Design review of a minibinder against a bacterial transcriptional regulator

The target is a bacterial transcriptional regulator, or possibly one domain of it, with this sequence: MKARIGIASEELVRKYILDISGGKIKHVEGMPNIWFTSLTELSQVLTNDNIKLLNMLSHERSNSVVKLAEITDRSVEELSISIEKLTSKGFVRIEICGNEERLTAIYTSFEFLVGKELETIL

The site consists mainly of a helix near the target's N-terminus, the loop after it and a short strand. The binder is a three-helix protein of 85 residues, which starts as: SELRRLVARGRELLRAYDRESGEEFARKGTAAQRKEHPEVVESIAAFLDRLARIEPEDVPEDDLENLKQVINLLEAALRRIRARQ

This is the structural model for those sequences.
Amino acid sequence: MKARIGIASEELVRKYILDISGGKIKHVEGMPNIWFTSLTELSQVLTNDNIKLLNMLSHERSNSVVKLAEITDRSVEELSISIEKLTSKGFVRIEICGNEERLTAIYTSFEFLVGKELETIL
Amino acid sequence: SELRRLVARGRELLRAYDRESGEEFARKGTAAQRKEHPEVVESIAAFLDRLARIEPEDVPEDDLENLKQVINLLEAALRRIRARQ
């Protein structure tokens, strides 16, 4: 599934909330469903390594942080930090299966909307 | 129902947004931000209240989609505020 990622000022986000809730606009096809405040924030979450993790999760039946640590030869601590970032932004869902966490990639492909194109859509 | 669940989620997010954005604007907001904040909160609250009165089987598809978008944007706004704390 494709994520539509927007990079927008806080003022622009508030404007969209107000316009939608006030009935000034209908649902806008192509509107971002994941938001970042800056390219710096985006780059800290969607690193090359994290994109690889999302691809692995989309192709694997069942993955835990421990299993991912073994596959990637990375520490559980480091992976947990990355997974928390991805989960907080809505790229990964965590489910508890017994005593084990199961990770699911929600999005594995991305469309980025910034600048004039974002303003035109919104 | 999905409508009732999403309205409840929206109200939860709005309470957090009202408190956390309000506190931030009081500390370091512009006059425009402080004036605008209660208008935004009131507009979202009115939207949620209207949807709360609709029977789940009667909800227009556009209203359900708009509710999902408002939730998504509130979550994004809260994440930004919390990242600055």

On the target, Val13, Tyr16, Ile17 and Ile20 of the helix form a hydrophobic patch with Trp35 of the strand. Charged residues lie around it, including Glu10, Arg14, Glu41 and Lys89. The binder meets this surface mostly through helix 3, with support from helix 2. Every structure and binding effect described here is computed rather than measured. Each step mutates the parent, meaning the best design so far, and is compared with it.

Step 1 changes Tyr17 to Gln in binder helix 1 and is predicted to impair binding severely. The tyrosine only grazes target Arg14, yet the variant cannot be placed reliably on the target. So light a contact does not explain the loss, though the ring may help support the binder's own fold.

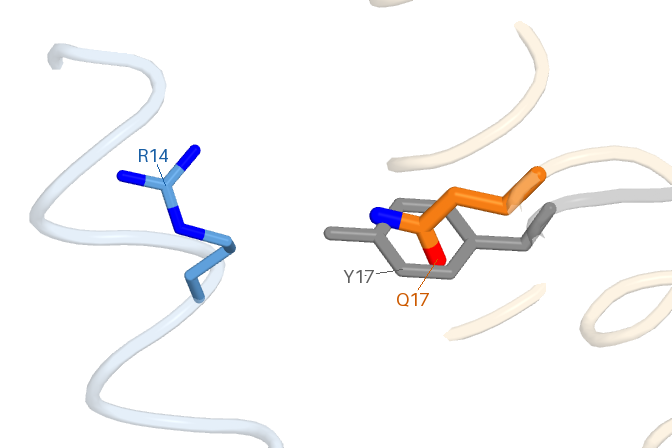
Tyr17 to Gln near target Arg14, with the variant overlaid on the parent's pose, the old side chain gray, the new one orange and the target blue. Throughout, dashed lines are the polar contacts of just the one model drawn; the text goes by what most predictions agree on, which may be fewer bonds.

Step 2 combines Asp62 to Phe with Leu73 to Tyr, both in helix 3, and leaves predicted binding about level, so the parent stays. Phe62 rests against target Lys26, which the aspartate hardly reaches. Tyr73 keeps target Val13 and Ile17 but trades Tyr16 and Trp35 for Arg14, and the salt bridge from binder Arg84 to target Glu10 disappears. These gains and losses may cancel.

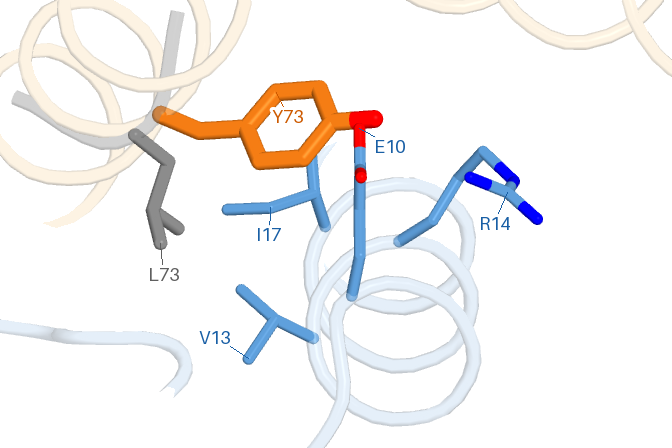
Leu73 to Tyr among target Glu10, Val13, Arg14 and Ile17, with the parent overlaid on the new pose.

In step 3, Tyr17 to Glu and Leu74 to Phe bring a large predicted loss. In the parent, these residues brush target Arg14 and Ile17 respectively, while the variant has no dependable pose. Removing Tyr17 could be enough, as in step 1, so the effect of the bulkier residue in helix 3 is unclear.

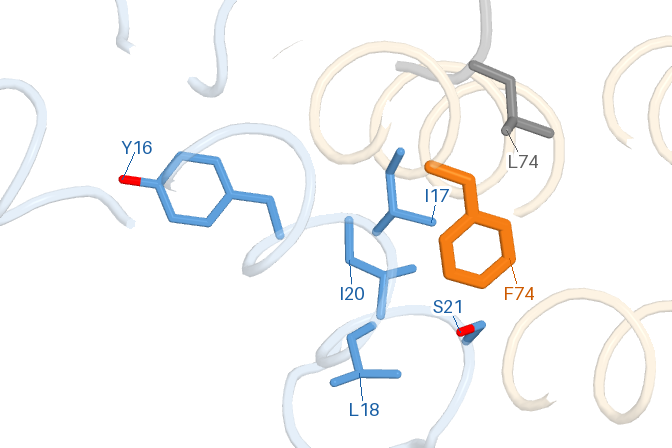
Leu74 to Phe near target Tyr16, Ile17, Leu18, Ile20 and Ser21, with the variant overlaid on the parent's pose.

Step 4, Val70 to Thr in helix 3, underperforms in silico. The valine sits against target Ile20, and with threonine the binder's placement becomes uncertain. The two side chains have nearly the same shape, which suggests that a hydroxyl is unwelcome at this hydrophobic contact.

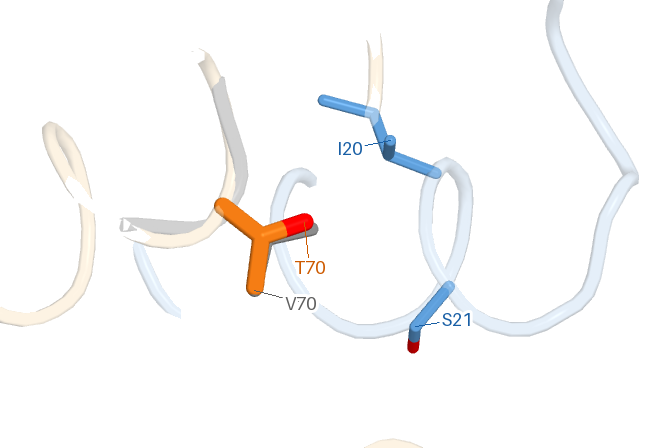
Val70 to Thr beside target Ile20 and Ser21, with the variant overlaid on the parent's pose.

Step 5 changes Phe47 to Thr in helix 2 and is predicted to impair binding. The ring covers target Ser21 near the end of the site's helix. Threonine is probably too short to do the same, although there is no trustworthy pose to confirm this.

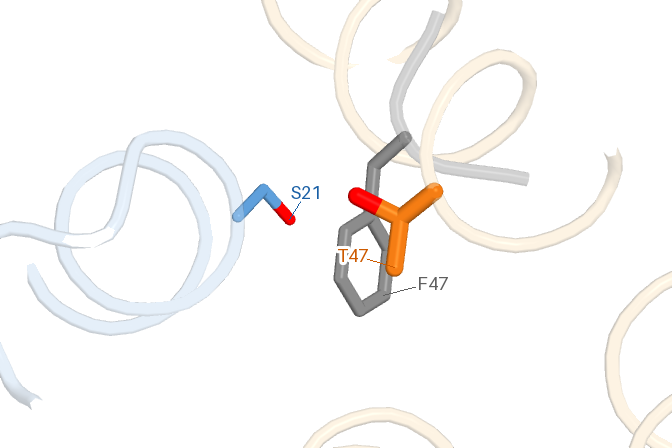
Phe47 to Thr beside target Ser21.

Step 6, Arg80 to Ala in helix 3, gives a large predicted gain and becomes the parent. The arginine hydrogen-bonds to the target backbone at Ala8, Ser9 and Phe36 and touches Thr37, whereas alanine simply nestles against Glu10 and Thr37. Nearby, binder Gln69 gains hydrogen bonds to target Trp35 and the Pro32 backbone, and binder Arg79 bonds to the Trp35 backbone. Despite its own bonds, the long side chain at position 80 seems to keep helix 3 from settling along the strand.

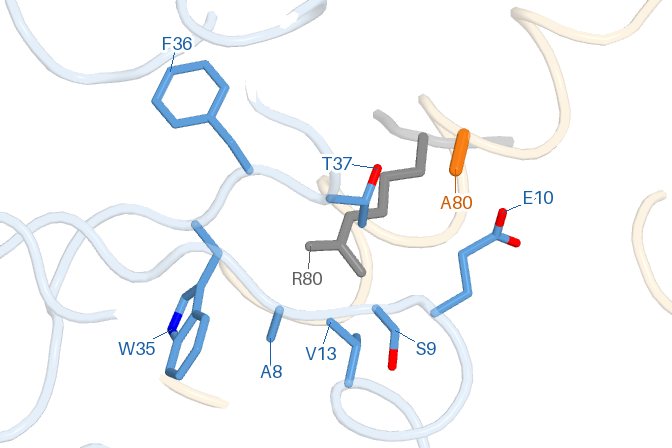
Arg80 to Ala with target Ala8, Ser9, Glu10, Trp35, Phe36 and Thr37.

Step 7 pairs Val70 to Tyr with Arg84 to Ser, and the variant underperforms badly in silico. It puts a large ring where valine meets target Ile20 and removes the charge that pairs with target Glu10. No reliable pose emerges, and crowding, the missing salt bridge or both could be responsible.

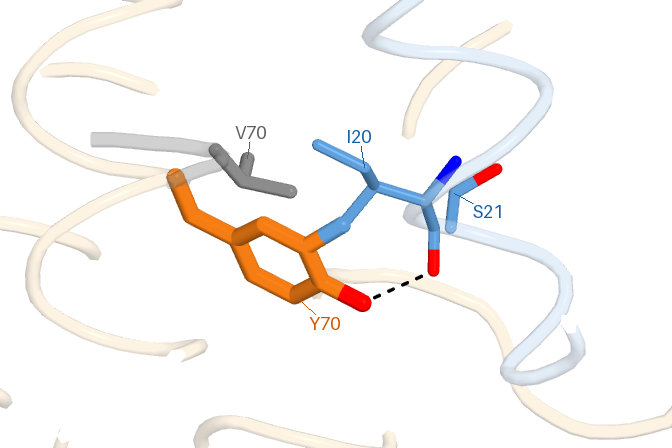
Val70 to Tyr beside target Ile20 and Ser21.

In step 8, Leu73 to Ile and Arg79 to Asp produce a predicted loss. Ile73 touches the same hydrophobic residues as leucine, though binder Gln69 loses contact with target Met31. Asp79 forms a salt bridge with target Lys89, but gives up arginine's bond to the target Trp35 backbone and turns the attraction to target Glu41 into a like-charge encounter. The cost may come from that repulsion or from isoleucine's different branching.

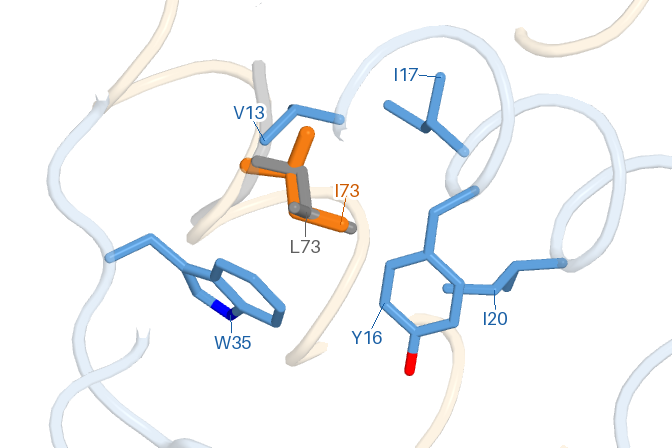
Leu73 to Ile among target Val13, Tyr16, Ile17, Ile20 and Trp35.

Step 9 makes Val70 to Tyr alongside Arg84 to His and is predicted to impair binding sharply. The pose is again unresolved. Histidine, short and mostly uncharged, is an unlikely substitute in the salt bridge to target Glu10. Tyr70 is shared with step 7, but so is the removal of Arg84, so their effects remain entangled.

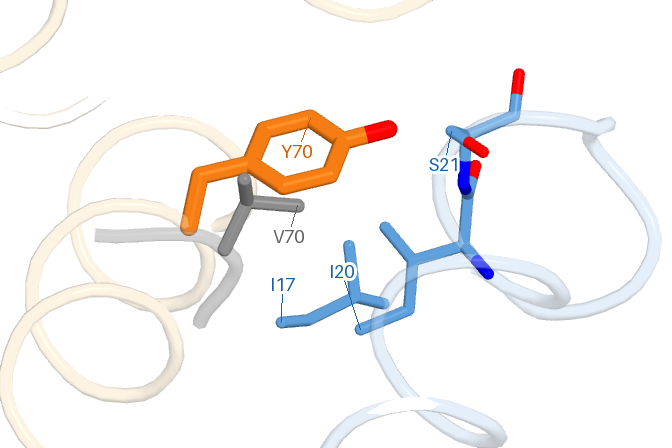
Val70 to Tyr near target Ile17, Ile20 and Ser21.

Step 10, Glu39 to Trp in helix 2 with Leu73 to Val, yields a large predicted loss. Trp39 makes fuller contact with target Leu18, and Val73 retains leucine's partners. However, binder Ser43, Gln69 and Val70 lose their interactions with target Ser21, Met31 and Ile20 respectively. A shorter central side chain or a bulkier peripheral one may change how the helices sit.

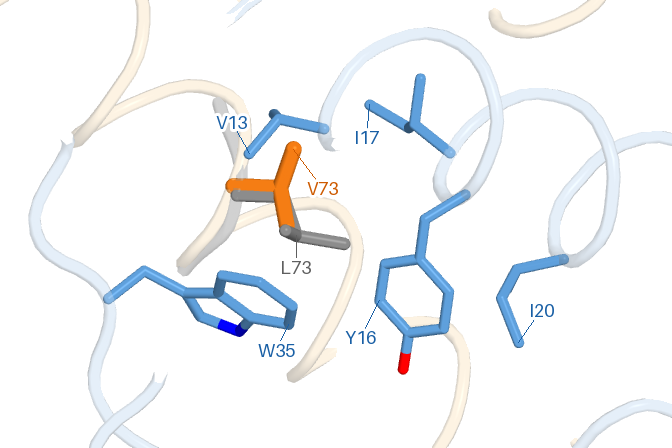
Leu73 to Val among target Val13, Tyr16, Ile17, Ile20 and Trp35.

Step 11 changes Arg84 to Lys with no clear predicted effect, and the parent is retained. Lysine preserves the salt bridge to target Glu10, so either long, positive side chain appears to serve at this end of helix 3.

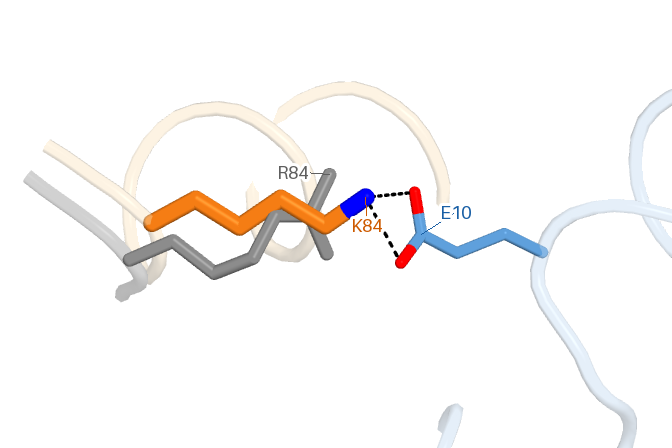
Arg84 to Lys beside target Glu10.

In step 12, the variant carrying Ile44 to Val and Asn72 to Arg outperforms the parent in silico and replaces it. Arg72 keeps asparagine's hydrogen bond to the backbone of target Asn33, and its longer chain also lies against that loop residue. In helix 2, the smaller Val44 eases away from target Ile17 while binder Val40 takes up contact with it. Binder Phe25 and Glu36 now rest on target Arg14, although binder Ala76 loses target Trp35. Both better loop coverage and a resettled helix 2 may contribute.

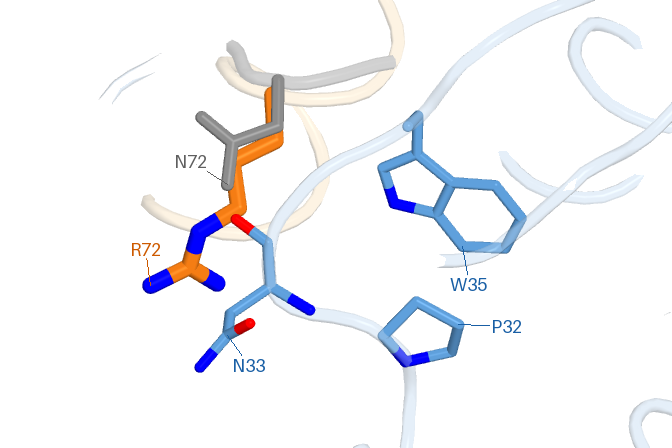
Asn72 to Arg with target Pro32, Asn33 and Trp35.

Step 13 introduces Val40 to Asp and Ala80 to Tyr, for a predicted loss. Tyr80 adds hydrogen bonds to the target backbone at Ala8, Glu10 and Thr37. Position 40 moves from target Ile17 to Leu18, bringing a charge against a hydrophobic side chain. Target Arg14 loses binder Phe25 and its salt bridge with binder Glu36, bonding to binder Tyr17 and Ser21 instead. The new hydrogen bonds apparently do not repay the misplaced charge or the added bulk.

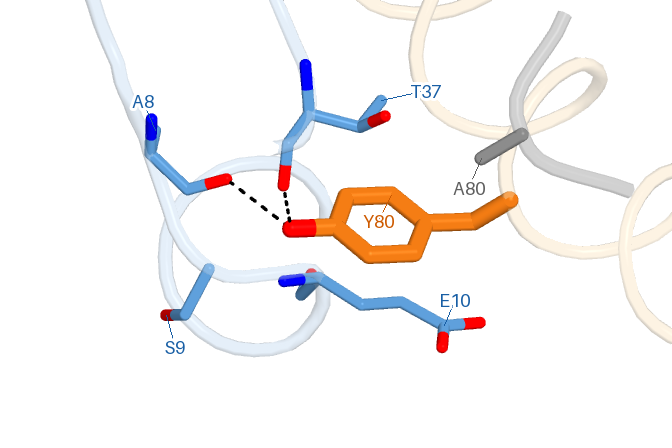
Ala80 to Tyr with target Ala8, Ser9, Glu10 and Thr37.

Step 14, Leu73 to Trp with Arg79 to Tyr, is predicted to impair binding greatly. The binder shifts on the target. Trp73 touches target Arg14 and Ile17 but leaves Val13, Tyr16 and Trp35, while Tyr79 lands on target Glu84, Lys85 and Ser88. The contacts gained by binder Phe25, Glu36 and Val40 in step 12 vanish. One or both rings are probably too large for the parent's arrangement.

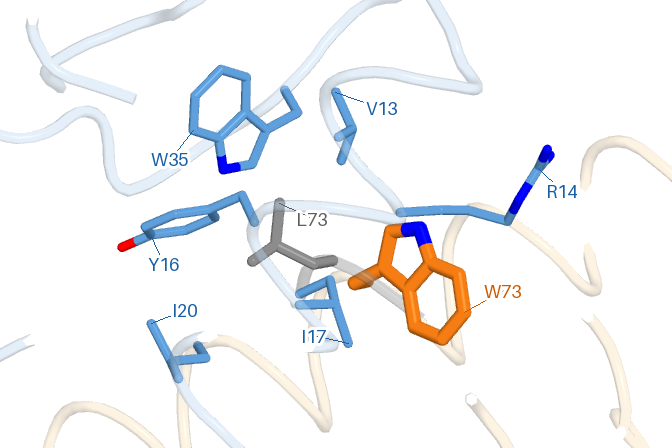
Leu73 to Trp among target Val13, Arg14, Tyr16, Ile17, Ile20 and Trp35.

Step 15 combines Glu39 to Ala with Arg79 to Ser and is predicted to improve binding, so both mutations carry forward. Position 39 only skims target Leu18, before and after. Ser79 replaces the salt bridge to target Glu41 with a hydrogen bond and drops the bond to the target Trp35 backbone, but it also removes a positive charge from beside target Lys89. Binder Ala76 regains target Trp35, while binder Ser43 loses a backbone bond to target Gly22. Relief of repulsion is a plausible reason, though neither mutation is tested alone.

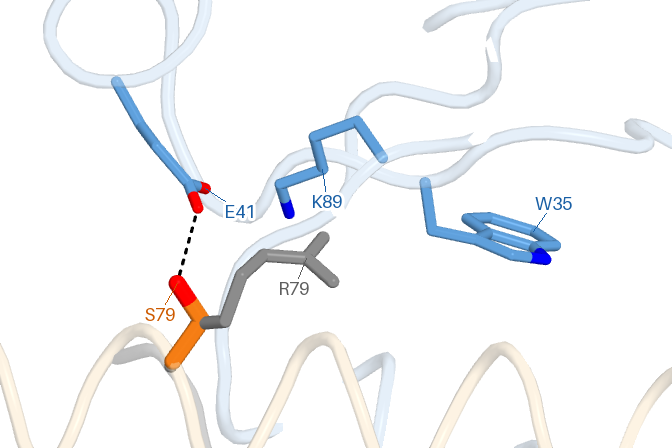
Arg79 to Ser with target Trp35, Glu41 and Lys89.

In step 16, Tyr17 to Phe and Asn66 to Tyr roughly match the parent in silico and are not kept. Phe17 leans more fully on target Arg14. In helix 3, Tyr66 retains asparagine's contacts with target Ile20 and the His27 backbone and extends along the loop to Ile25 and Val28. Binder Glu65 and Val70 lose target His27 and Ser21 respectively, which may offset the broader coverage.

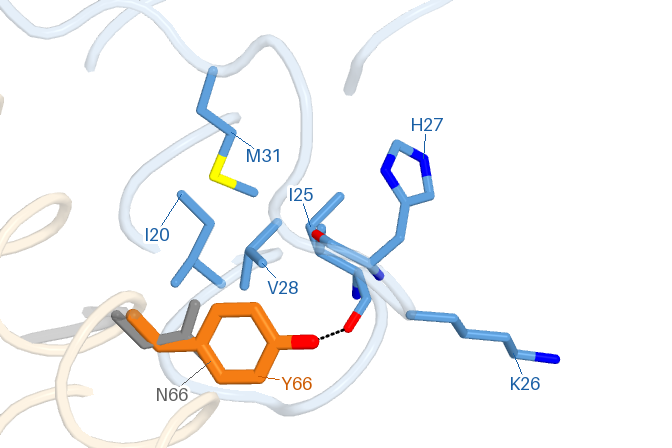
Asn66 to Tyr with target Ile20, Ile25, Lys26, His27, Val28 and Met31.

Step 17, Arg72 to Ser, causes a large predicted loss. Serine finds a hydrogen bond to the target Trp35 backbone but abandons target Asn33, and binder Asn66 loses its bond to the target His27 backbone. Since asparagine and arginine both reach Asn33, serine seems too short to hold this loop.

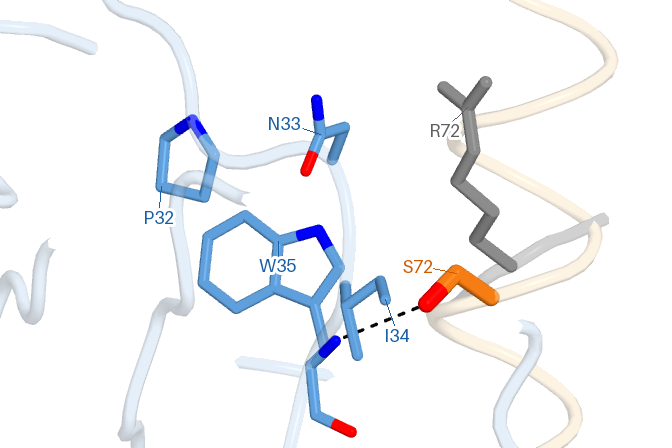
Arg72 to Ser with target Pro32, Asn33, Ile34 and Trp35.

Step 18 changes Arg11 to Gln in helix 1 and is predicted to be about neutral, leaving the parent in place. Neither side chain makes lasting contact with the target, which fits the result.

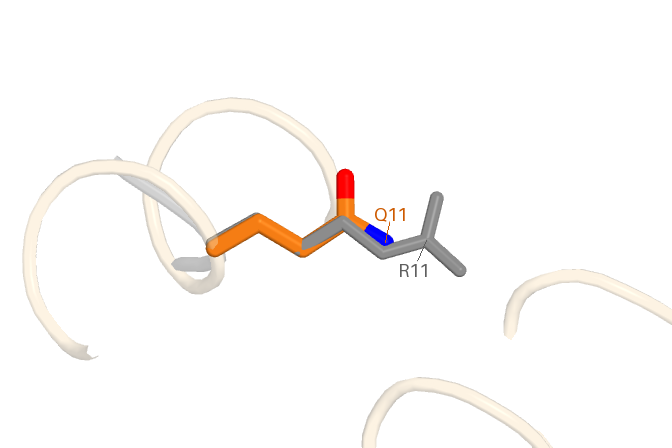
Arg11 to Gln, with no target residue close enough to be drawn.

Step 19, Leu74 to Met, makes little difference in silico and is not adopted. Both side chains lie against target Ile17, and binder Ser43 recovers its bond to the target Gly22 backbone. A flexible hydrophobic residue of similar size appears to do the same job as leucine.

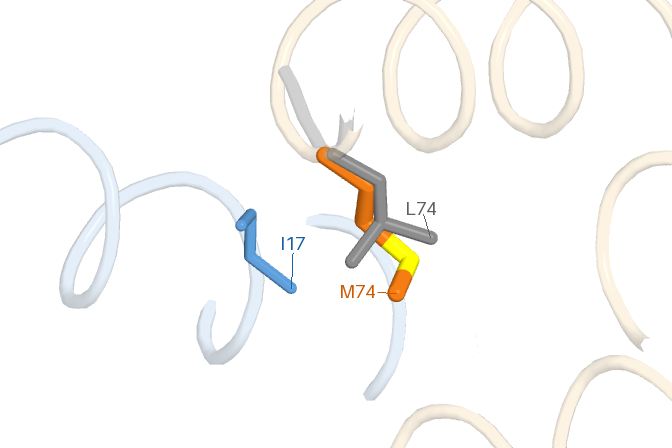
Leu74 to Met beside target Ile17.

The best design is the one from step 15, which far outperforms the start in silico and has a confidently predicted interface. It carries Glu39 to Ala, Ile44 to Val, Asn72 to Arg, Arg79 to Ser and Arg80 to Ala: SELRRLVARGRELLRAYDRESGEEFARKGTAAQRKEHPAVVESVAAFLDRLARIEPEDVPEDDLENLKQVIRLLEAALSAIRARQ

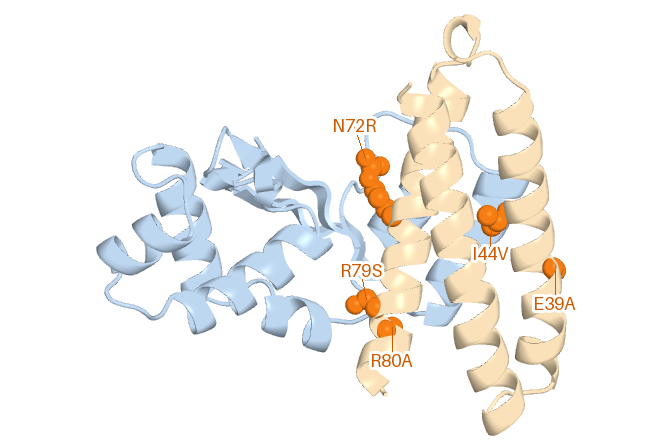
The final complex, with the target pale blue, the binder pale orange and the side chains that differ from the start as orange spheres.

The predictions favor a binder whose helix 3 covers the target's hydrophobic patch with medium-sized nonpolar side chains. Binder Leu73 spans target Val13, Tyr16, Ile17 and Trp35, binder Val70 meets target Ile20, and leucine or methionine at position 74 meets target Ile17. No replacement for Leu73 comes out ahead, though each is paired with another mutation and the tyrosine variant draws level. Aromatic residues are favored at binder position 47, over target Ser21, and at binder position 17, despite its light contact.

Around that center, the predictions favor polar side chains that reach the target's loop backbone, as binder Asn66, Gln69 and Arg72 do. They also favor alanine at position 80 and, less certainly, a small neutral residue at 79, between the opposite charges of target Glu41 and Lys89. Arginine or lysine at 84 complements target Glu10, and binder Glu36 complements target Arg14. The clearest things to avoid in the binder are arginine at 80, serine at 72, threonine at 47 or 70, and loss of the ring at 17. Paired mutations also caution against a negative charge at 40 or 79, tyrosine at 70, and valine or tryptophan at 73.